Biochemist: The target is the copper chaperone PCu(A)C: MTMKKTIATIILWIAFIGVSHAQEGTLFDYQIQKLDSVNYEMQFQLFNTANVQFIEVKFLEQGNELAMNVASLNQKKDGKFYLSCDGDEKMVSPGEMTMNFTHDFGMLQEHSVMVRLLDKDFNLIDSYQKVIEY

The starting minibinder is: KYMWLAKDKDGNLYLLVSEDPEVSADNEYSVFKVTMGADGDIELNFVPADREIDLDLGEAEAVADGDEMVEAAKAYFNSQ

Backbone model:
């Protein structure tokens, strides 16, 4: 019976297209840890820095914005990258960056977290959203 | 996205970013403090929503894109 083989081929082709598209565009990965009642740390990697000027992070509940922060990513004349966030600037590697958040979400035990990568004109380059449980 | 440069009473420069084409005190903005580094580069630092700043929106200057924003900011800081 060849019908199961056909279905598996279609699924693999769709998964391959999705994965290839994500791998060919701006690649971004992140995880968030709750450090205490109001402090959170996002660890993230930017695999393609082309045109990325801002990293916008939103914490959402049912589509409603609970909190937001924006980091600015600059490559200076020394060729090194600097991340500006919360009034502080630090030299970073794009493959290993952190952002911190301080916010009282009360009794909420999970968030939908959206990350948007923006260019110098605030145009969307790429976006990513996932649910983070604490 | 629409952008404006605005000043506070002390002459600090800010970038306002909005989905609304009109400037109004009632609109929501993403706000960045605009500074010039020692090397002459323009830097943007996000201003959190819980910060209160008093901007002269009546004198806000529209800028079409990031390049025009940078040139306008440089012209401002070089004139000070």
């Amino acid at each position: 019976m060849t019908m199961k083989k056909t279905i598996a081929t279609i699924i693999l082709w769709i998964a391959f297209i999705g994965v290839s598209h994500a791998q060919e565009g701006t690649l971004f990965d992140y995880q968030i840890q709750k450090l205490d009642s109001v402090n959170y740390e996002m660890q993230f990697q930017l695999f393609n820095t082309a045109n990325v000027q801002f990293i916008e992070v939103k914490f959402l509940e049912q589509g409603n914005e609970l909190a937001m922060n924006v980091a600015s990513l600059n490559q200076k004349k020394d060729g090194k990258f600097y991340l500006s966030c919360d009034g502080d600037e630090k030299m970073v590697s794009p493959g290993e960056m952190t952002m911190n958040f301080t916010h009282d979400f009360g009794m909420l035990q999970e968030h939908s977290v959206m990350v948007r990568l923006l260019d110098k004109d605030f145009n969307l380059i790429d976006s990513y959203q996932k649910v983070i449980e604490y | 996205k629409y952008m404006w440069l605005a000043k506070d009473k002390d002459g600090n420069l800010y970038l306002l970013v909005s989905e609304d084409p009109e400037v109004s005190a009632d609109n929501e903005y993403s706000v960045f403090k605009v500074t010039m580094g020692a090397d002459g580069d323009i830097e943007l630092n996000f201003v959190p929503a819980d910060r209160e700043i008093d901007l002269d929106l009546g004198e806000a200057e529209a800028v079409a894109d990031g390049d025009e924003m940078v040139e306008a900011a440089k012209a401002y800081f070089n004139s000070q």

Structural biologist: All structures and binding effects here are computed, not measured, and may be mistaken.

Biochemist: What does methionine in place of the binder's Val17 do?

Structural biologist: It scores below the starting design, which remains the incumbent. Val17, on strand 2, rests against the target's Phe122. Methionine reaches the same ring, but the binder shifts, perhaps to make room for the longer side chain.

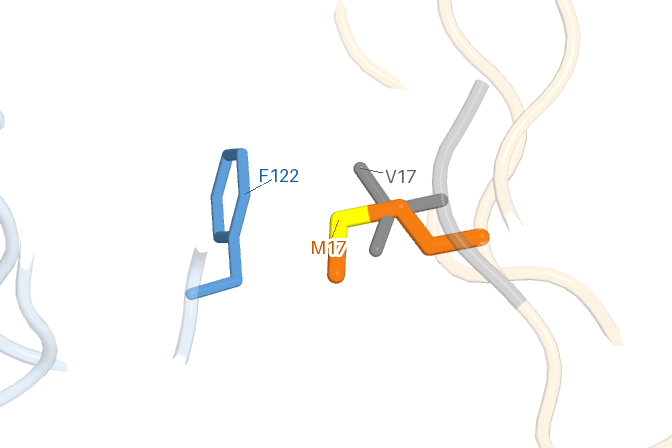
Methionine (orange) in place of Val17 (gray), with the target's Phe122 (blue). These views use one predicted model apiece and draw its polar contacts as dashes; the text counts only contacts that most of the models share.

Biochemist: And phenylalanine in place of Val17, with valine in place of Phe46?

Structural biologist: The pair is predicted to bind far worse. In the incumbent, Val17 meets the target's Phe122, while Phe46 on strand 4 covers its Met68, Asn69 and Val70. The variant cannot be placed reliably. Crowding at 17 or lost coverage at 46 could be responsible.

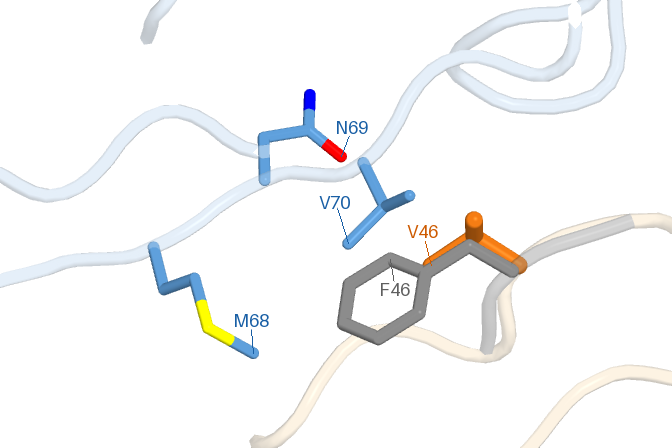
Valine in place of Phe46, overlaid on the earlier pose, with target Met68, Asn69 and Val70.

Biochemist: What about aspartate in place of Gly37 and threonine in place of Glu43?

Structural biologist: This scores above the incumbent, and both mutations carry forward. Gly37 on strand 3 has no stable partner, whereas aspartate forms a salt bridge with the target's Lys76. On strand 4, Glu43 sits near the target's similarly charged Glu89; neutral threonine only grazes that residue and Ser84. The pose moves too. Better charge matching is plausible, but neither mutation can be credited alone.

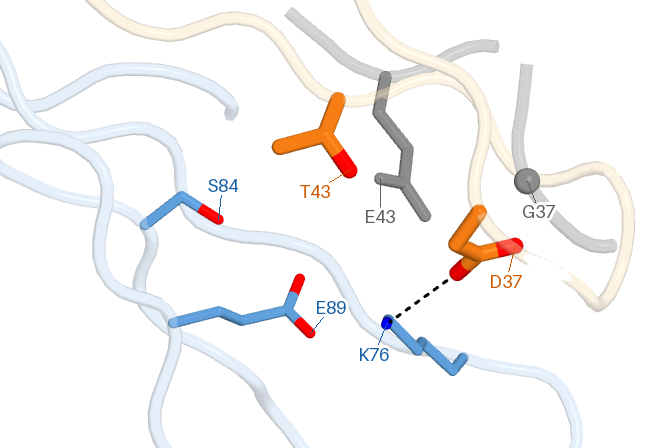
Threonine in place of Glu43 and aspartate in place of Gly37, with target Lys76, Ser84 and Glu89.

Biochemist: How does methionine in place of Lys1 fare?

Structural biologist: It scores about level, so the incumbent stays. Lys1, in the binder's opening loop, touches the target's Phe122 but lies near its positive Arg116. Methionine keeps the ring contact in a shifted pose, and removing the charge brings no evident benefit.

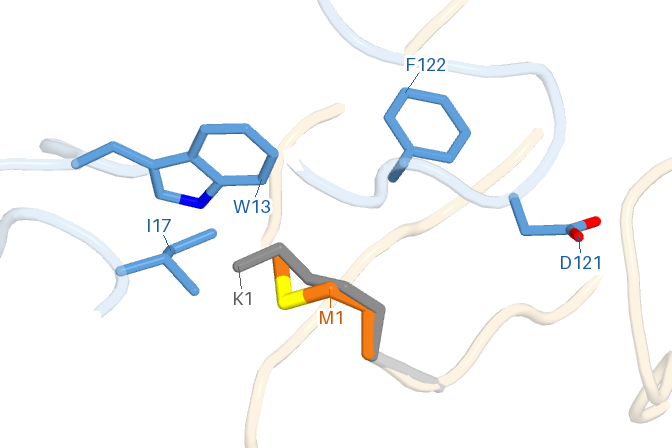
Methionine in place of Lys1, the old binder overlaid on the new pose, with target Trp13, Ile17, Asp121 and Phe122.

Biochemist: And phenylalanine in place of Asp65?

Structural biologist: That scores far below the incumbent. Asp65 is a loop residue near the target's Asp121, so losing its charge might seem helpful. Yet no dependable binding arrangement emerges with phenylalanine. A large hydrophobic ring may not suit this polar spot.

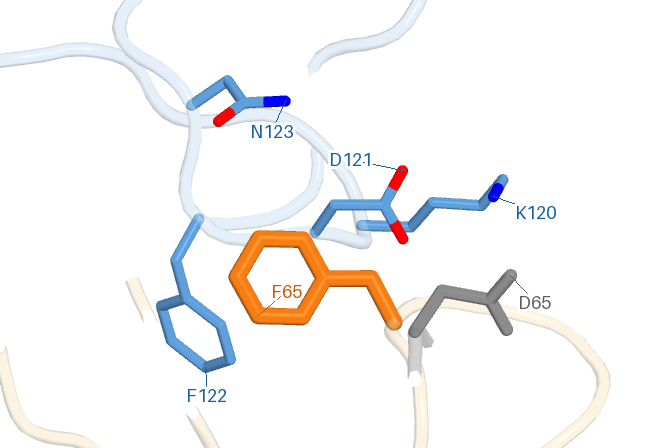
Phenylalanine in place of Asp65, overlaid on the earlier pose, with target Lys120, Asp121, Phe122 and Asn123.

Biochemist: What if serine in place of Asp65 accompanies methionine in place of Lys1?

Structural biologist: Predicted binding is essentially unchanged, and neither is kept. Methionine retains lysine's contact with the target's Phe122, and serine brushes its Asp121. The like-charge pairings at both positions disappear without reward, suggesting that they cost little.

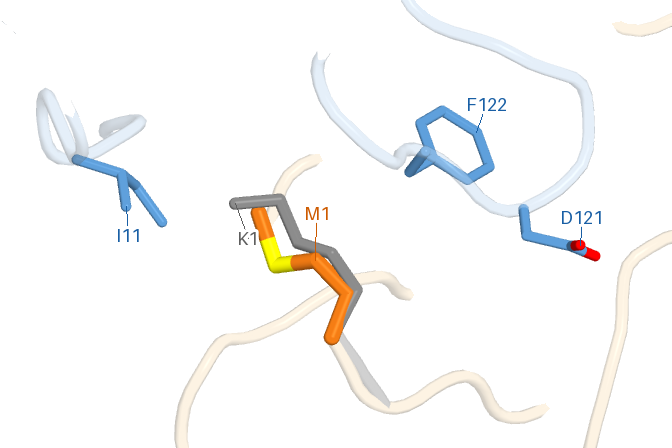
Methionine in place of Lys1, the old binder overlaid on the new pose, with target Ile11, Asp121 and Phe122.

Biochemist: What does tyrosine in place of Lys1 give?

Structural biologist: A design predicted to bind far worse. Position 1 leaves the target's Phe122 for its Ile14, and the binder moves, bringing its Glu52, Asp54 and Leu57 against the target's Thr6, Lys4 and Lys5, respectively. These new contacts with the target's N-terminal stretch apparently do not make up for the rearrangement.

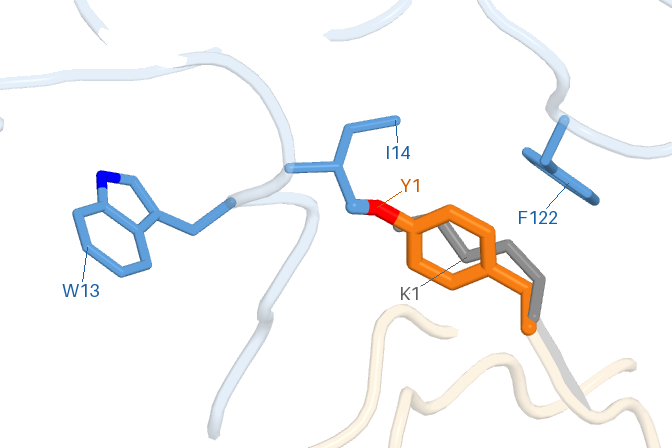
Tyrosine in place of Lys1, the old binder overlaid on the new pose, with target Trp13, Ile14 and Phe122.

Biochemist: The next step puts valine in place of Asp67. What happens?

Structural biologist: It scores far below the incumbent. Asp67, on helix 1, lies against the target's Lys120 and forms a salt bridge with it. Valine cannot pair with the charge and hardly reaches the lysine in the altered pose, which suggests that the bridge matters.

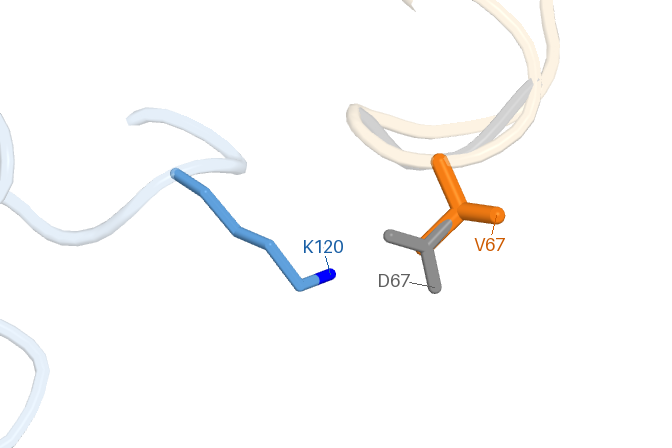
Valine in place of Asp67, the old binder overlaid on the new pose, with target Lys120.

Biochemist: And isoleucine in place of Met3?

Structural biologist: It is predicted to bind worse, so methionine stays. Either side chain reaches the target's Phe122 from strand 1, though the pose changes. Isoleucine branches near the backbone and may adapt to the ring less easily than flexible methionine.

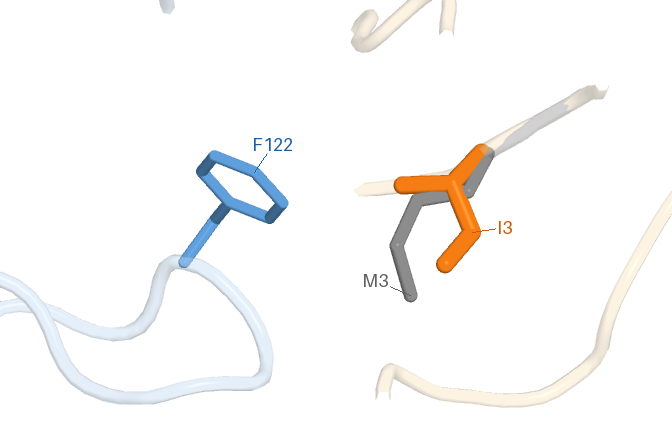
Isoleucine in place of Met3, the old binder overlaid on the new pose, with target Phe122.

Biochemist: How about serine in place of Glu52, plus threonine in place of Asp65?

Structural biologist: They score on a par with the incumbent and are not retained. Loop position 52 has no lasting target contact either way. Threonine removes the negative charge near the target's Asp121 and touches it only lightly. A small polar residue again seems tolerated at 65.

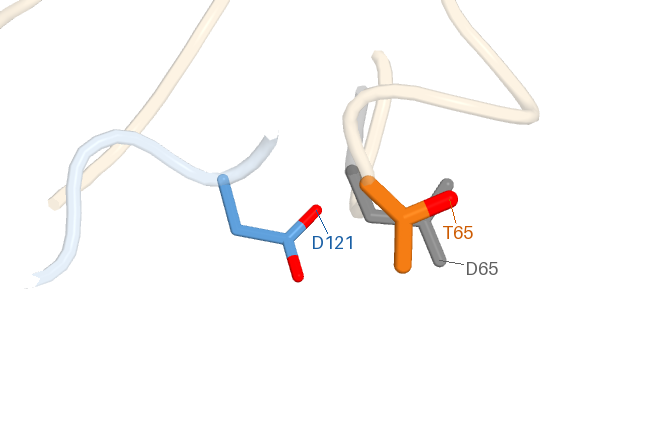
Threonine in place of Asp65, with target Asp121.

Biochemist: What comes of threonine in place of Leu44?

Structural biologist: It is predicted to bind better and becomes the incumbent. Leu44, on strand 4, leans on the target's Phe54 and makes a backbone hydrogen bond to its Ser72. Threonine gives up Phe54, keeps the backbone bond and adds a side-chain hydrogen bond to Ser72. As the pose adjusts, binder Asp41 meets target Lys76 and Lys77, and binder Asn45 hydrogen-bonds to the backbone of target Gly87. Together these gains seem to outweigh the lost hydrophobic contact.

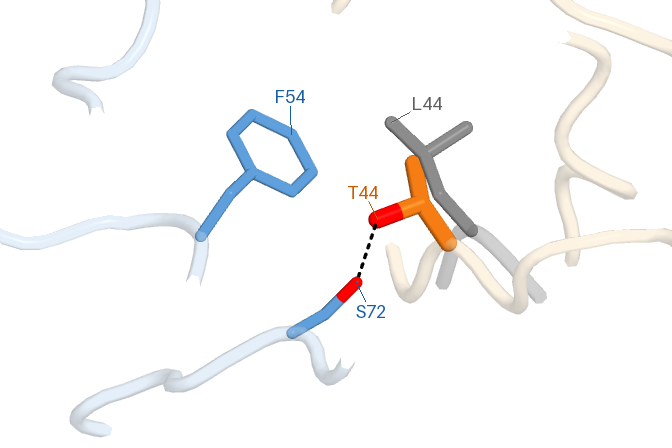
Threonine in place of Leu44, with target Phe54 and Ser72.

Biochemist: On that design, what about methionine in place of Lys1 with aspartate in place of Lys9?

Structural biologist: The pair scores about the same, and both lysines stay. Methionine sheds the charge near the target's Arg116 and touches its Trp13 as well as Phe122. Loop position 9, previously without a steady partner, gains a salt bridge to the target's Lys4. The contacts do not explain why nothing improves.

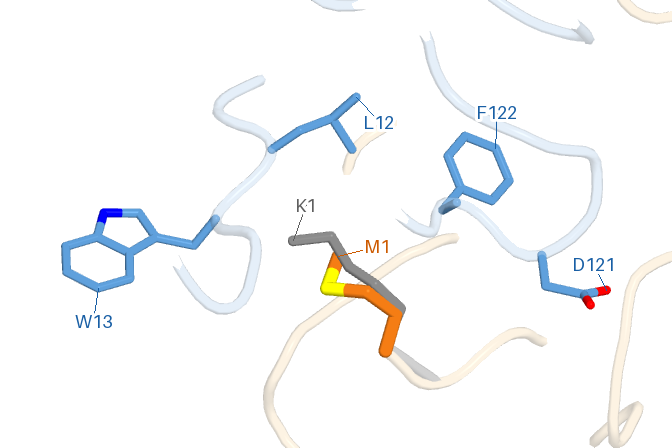
Methionine in place of Lys1, the old binder overlaid on the new pose, with target Leu12, Trp13, Asp121 and Phe122.

Biochemist: And leucine in place of Phe32?

Structural biologist: That variant is predicted to bind far worse. From strand 3, Phe32 spans a hydrophobic patch formed by the target's Phe54, Val70 and Phe122. With leucine, the binder's position becomes uncertain. Leucine is also hydrophobic, but probably cannot replace the broad, flat ring.

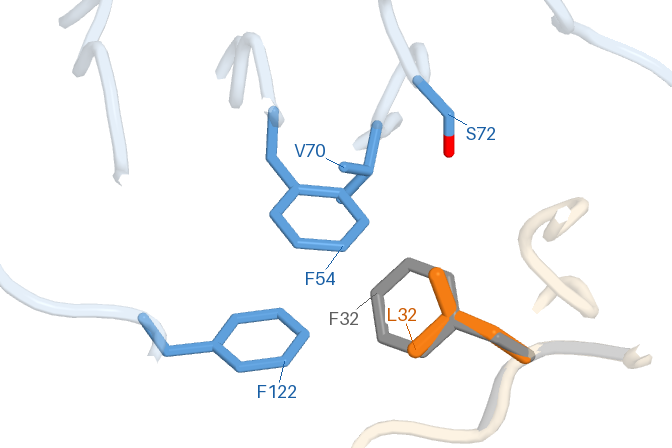
Leucine in place of Phe32, overlaid on the earlier pose, with target Phe54, Val70, Ser72 and Phe122.

Biochemist: What does tyrosine in place of Phe46 do?

Structural biologist: It scores above the incumbent and is carried forward. The ring still covers the target's Met68, Asn69 and Val70. Elsewhere, binder Asp41 gains a salt bridge with target Lys77, and binder Asn45 settles against target Cys85. The added hydroxyl shows no hydrogen bond to the target, so the benefit may come indirectly from how strand 4 sits.

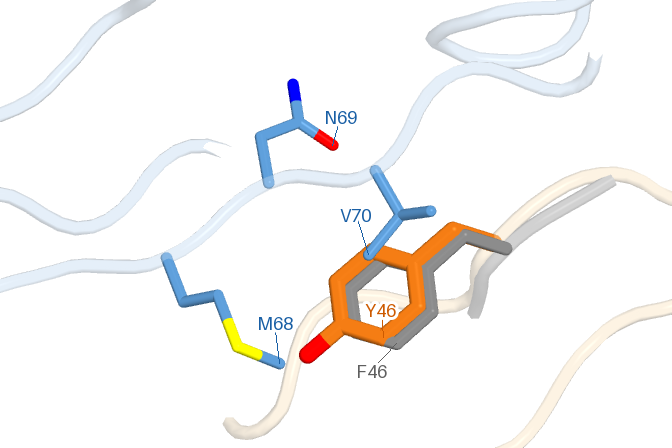
Tyrosine in place of Phe46, with target Met68, Asn69 and Val70.

Biochemist: How does tryptophan in place of Asp65 compare?

Structural biologist: It scores far below the incumbent. The negative charge beside the target's Asp121 is gone, but no trustworthy complex is predicted. Since phenylalanine behaves similarly while serine and threonine are tolerated, bulk is the likelier problem.

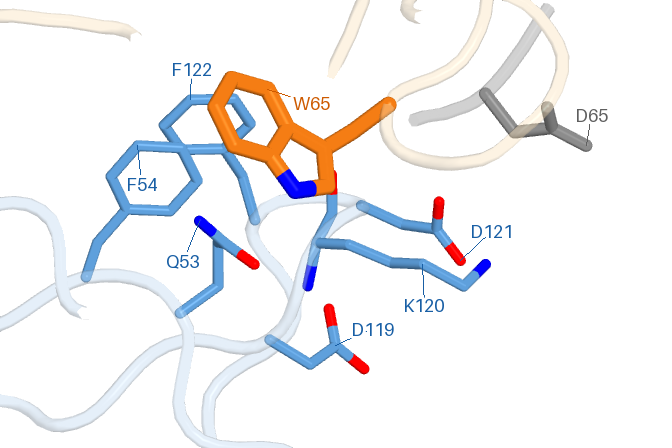
Tryptophan in place of Asp65, overlaid on the earlier pose, with target residues including Phe54, Lys120, Asp121 and Phe122.

Biochemist: And isoleucine in place of Val17, together with tyrosine in place of Asp67?

Structural biologist: This combination is predicted to bind far worse. The original residues touch the target's Phe122 and pair with its Lys120, respectively, but the variant has no convincing placement. Added bulk at 17 and lost charge at 67 both echo earlier steps, though their shares cannot be separated here.

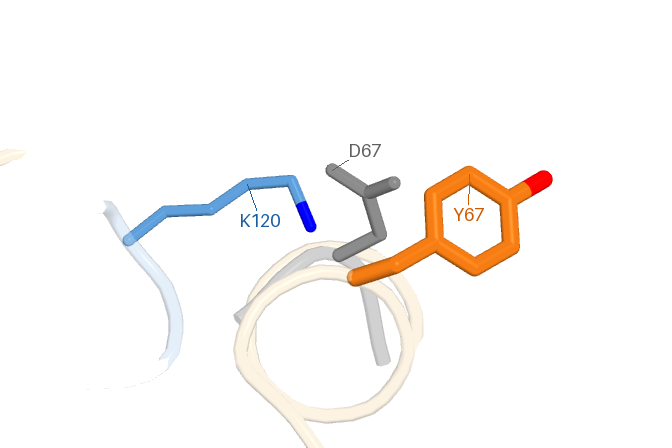
Tyrosine in place of Asp67, with target Lys120.

Biochemist: What about methionine in place of Phe32?

Structural biologist: It scores far below the incumbent. Methionine still reaches the target's Phe54 and Phe122 but misses Val70. Binder Asn45 also loses contact with target Ser84 and Cys85, along with its hydrogen bond to the backbone of Asp86. As with leucine, it seems that a side chain without the ring cannot fill this patch.

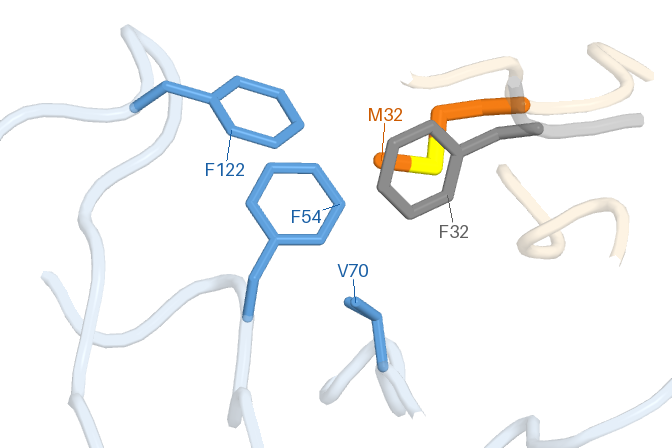
Methionine in place of Phe32, with target Phe54, Val70 and Phe122.

Biochemist: What happens with leucine in place of Asn45?

Structural biologist: The design is predicted to bind far worse. Asn45, on strand 4, nestles against the target's Ser84, Cys85 and Gly87 and hydrogen-bonds to the backbone of Asp86, Gly87 and Asp88. Leucine leaves the pose unresolved. It is similar in size but lacks the amide, so lost hydrogen bonding is a likely cause.

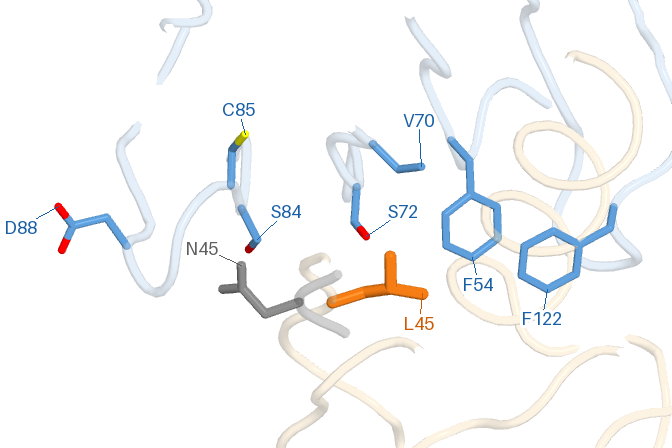
Leucine in place of Asn45, overlaid on the earlier pose, with target residues including Ser84, Cys85 and Asp88.

Biochemist: And phenylalanine in place of Leu15?

Structural biologist: That scores far below the incumbent, so leucine stays. Both residues contact the target's Phe122 from strand 2, but the larger ring appears to displace the binder. In the new pose, binder Met3 leaves Phe122, Asp41 loses its salt bridge to target Lys77, and Asn45 parts from target Ser84.

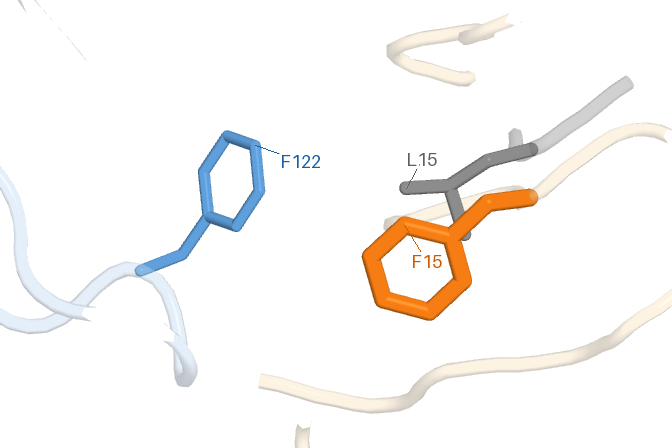
Phenylalanine in place of Leu15, with target Phe122.

Biochemist: Which design ranks highest overall?

Structural biologist: The one with aspartate in place of Gly37, threonine in place of both Glu43 and Leu44, and tyrosine in place of Phe46. It is predicted to bind far better than the start, with a confidently modelled interface.

Its sequence is: KYMWLAKDKDGNLYLLVSEDPEVSADNEYSVFKVTMDADGDITTNYVPADREIDLDLGEAEAVADGDEMVEAAKAYFNSQ

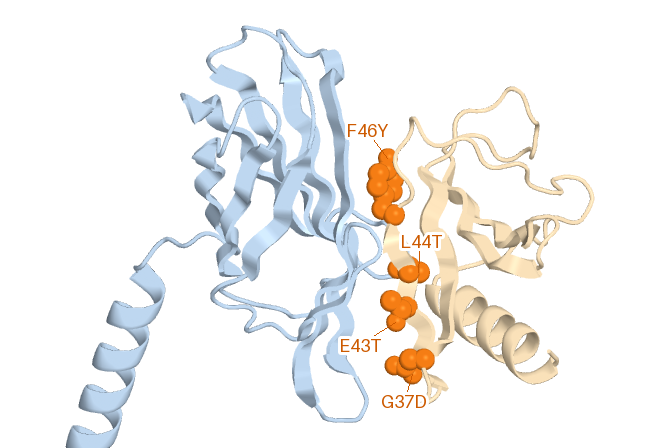
The whole complex, with the target pale blue, the binder pale orange and side chains that differ from the start as orange spheres.

Biochemist: So what does this target want from a binder?

Structural biologist: The predictions favor a closely fitted hydrophobic center. The binder's Phe32 spans the target's Phe54, Val70 and Phe122, while the binder's Met3, Leu15 and Val17 gather around Phe122. Keep the ring at 32, a flexible chain at 3 and modest aliphatic residues at 15 and 17.

Along strand 4, they favor threonine at 44 for the target's Ser72, asparagine at 45 for the backbone around its Gly87, and tyrosine at 46 over its Met68, Asn69 and Val70. Binder aspartates at 37, 41 and 67 pair with target Lys76, Lys77 and Lys120, although only Asp67 is tested alone. Neutral threonine at 43, facing target Glu89, is favored jointly with Asp37.

The predictions argue against aromatic residues at 65, tyrosine at 1, extra bulk at 15 or 17, and hydrophobic replacements for Asn45 or Asp67. Simply removing the like charges at binder positions 1 and 65 brings no predicted gain.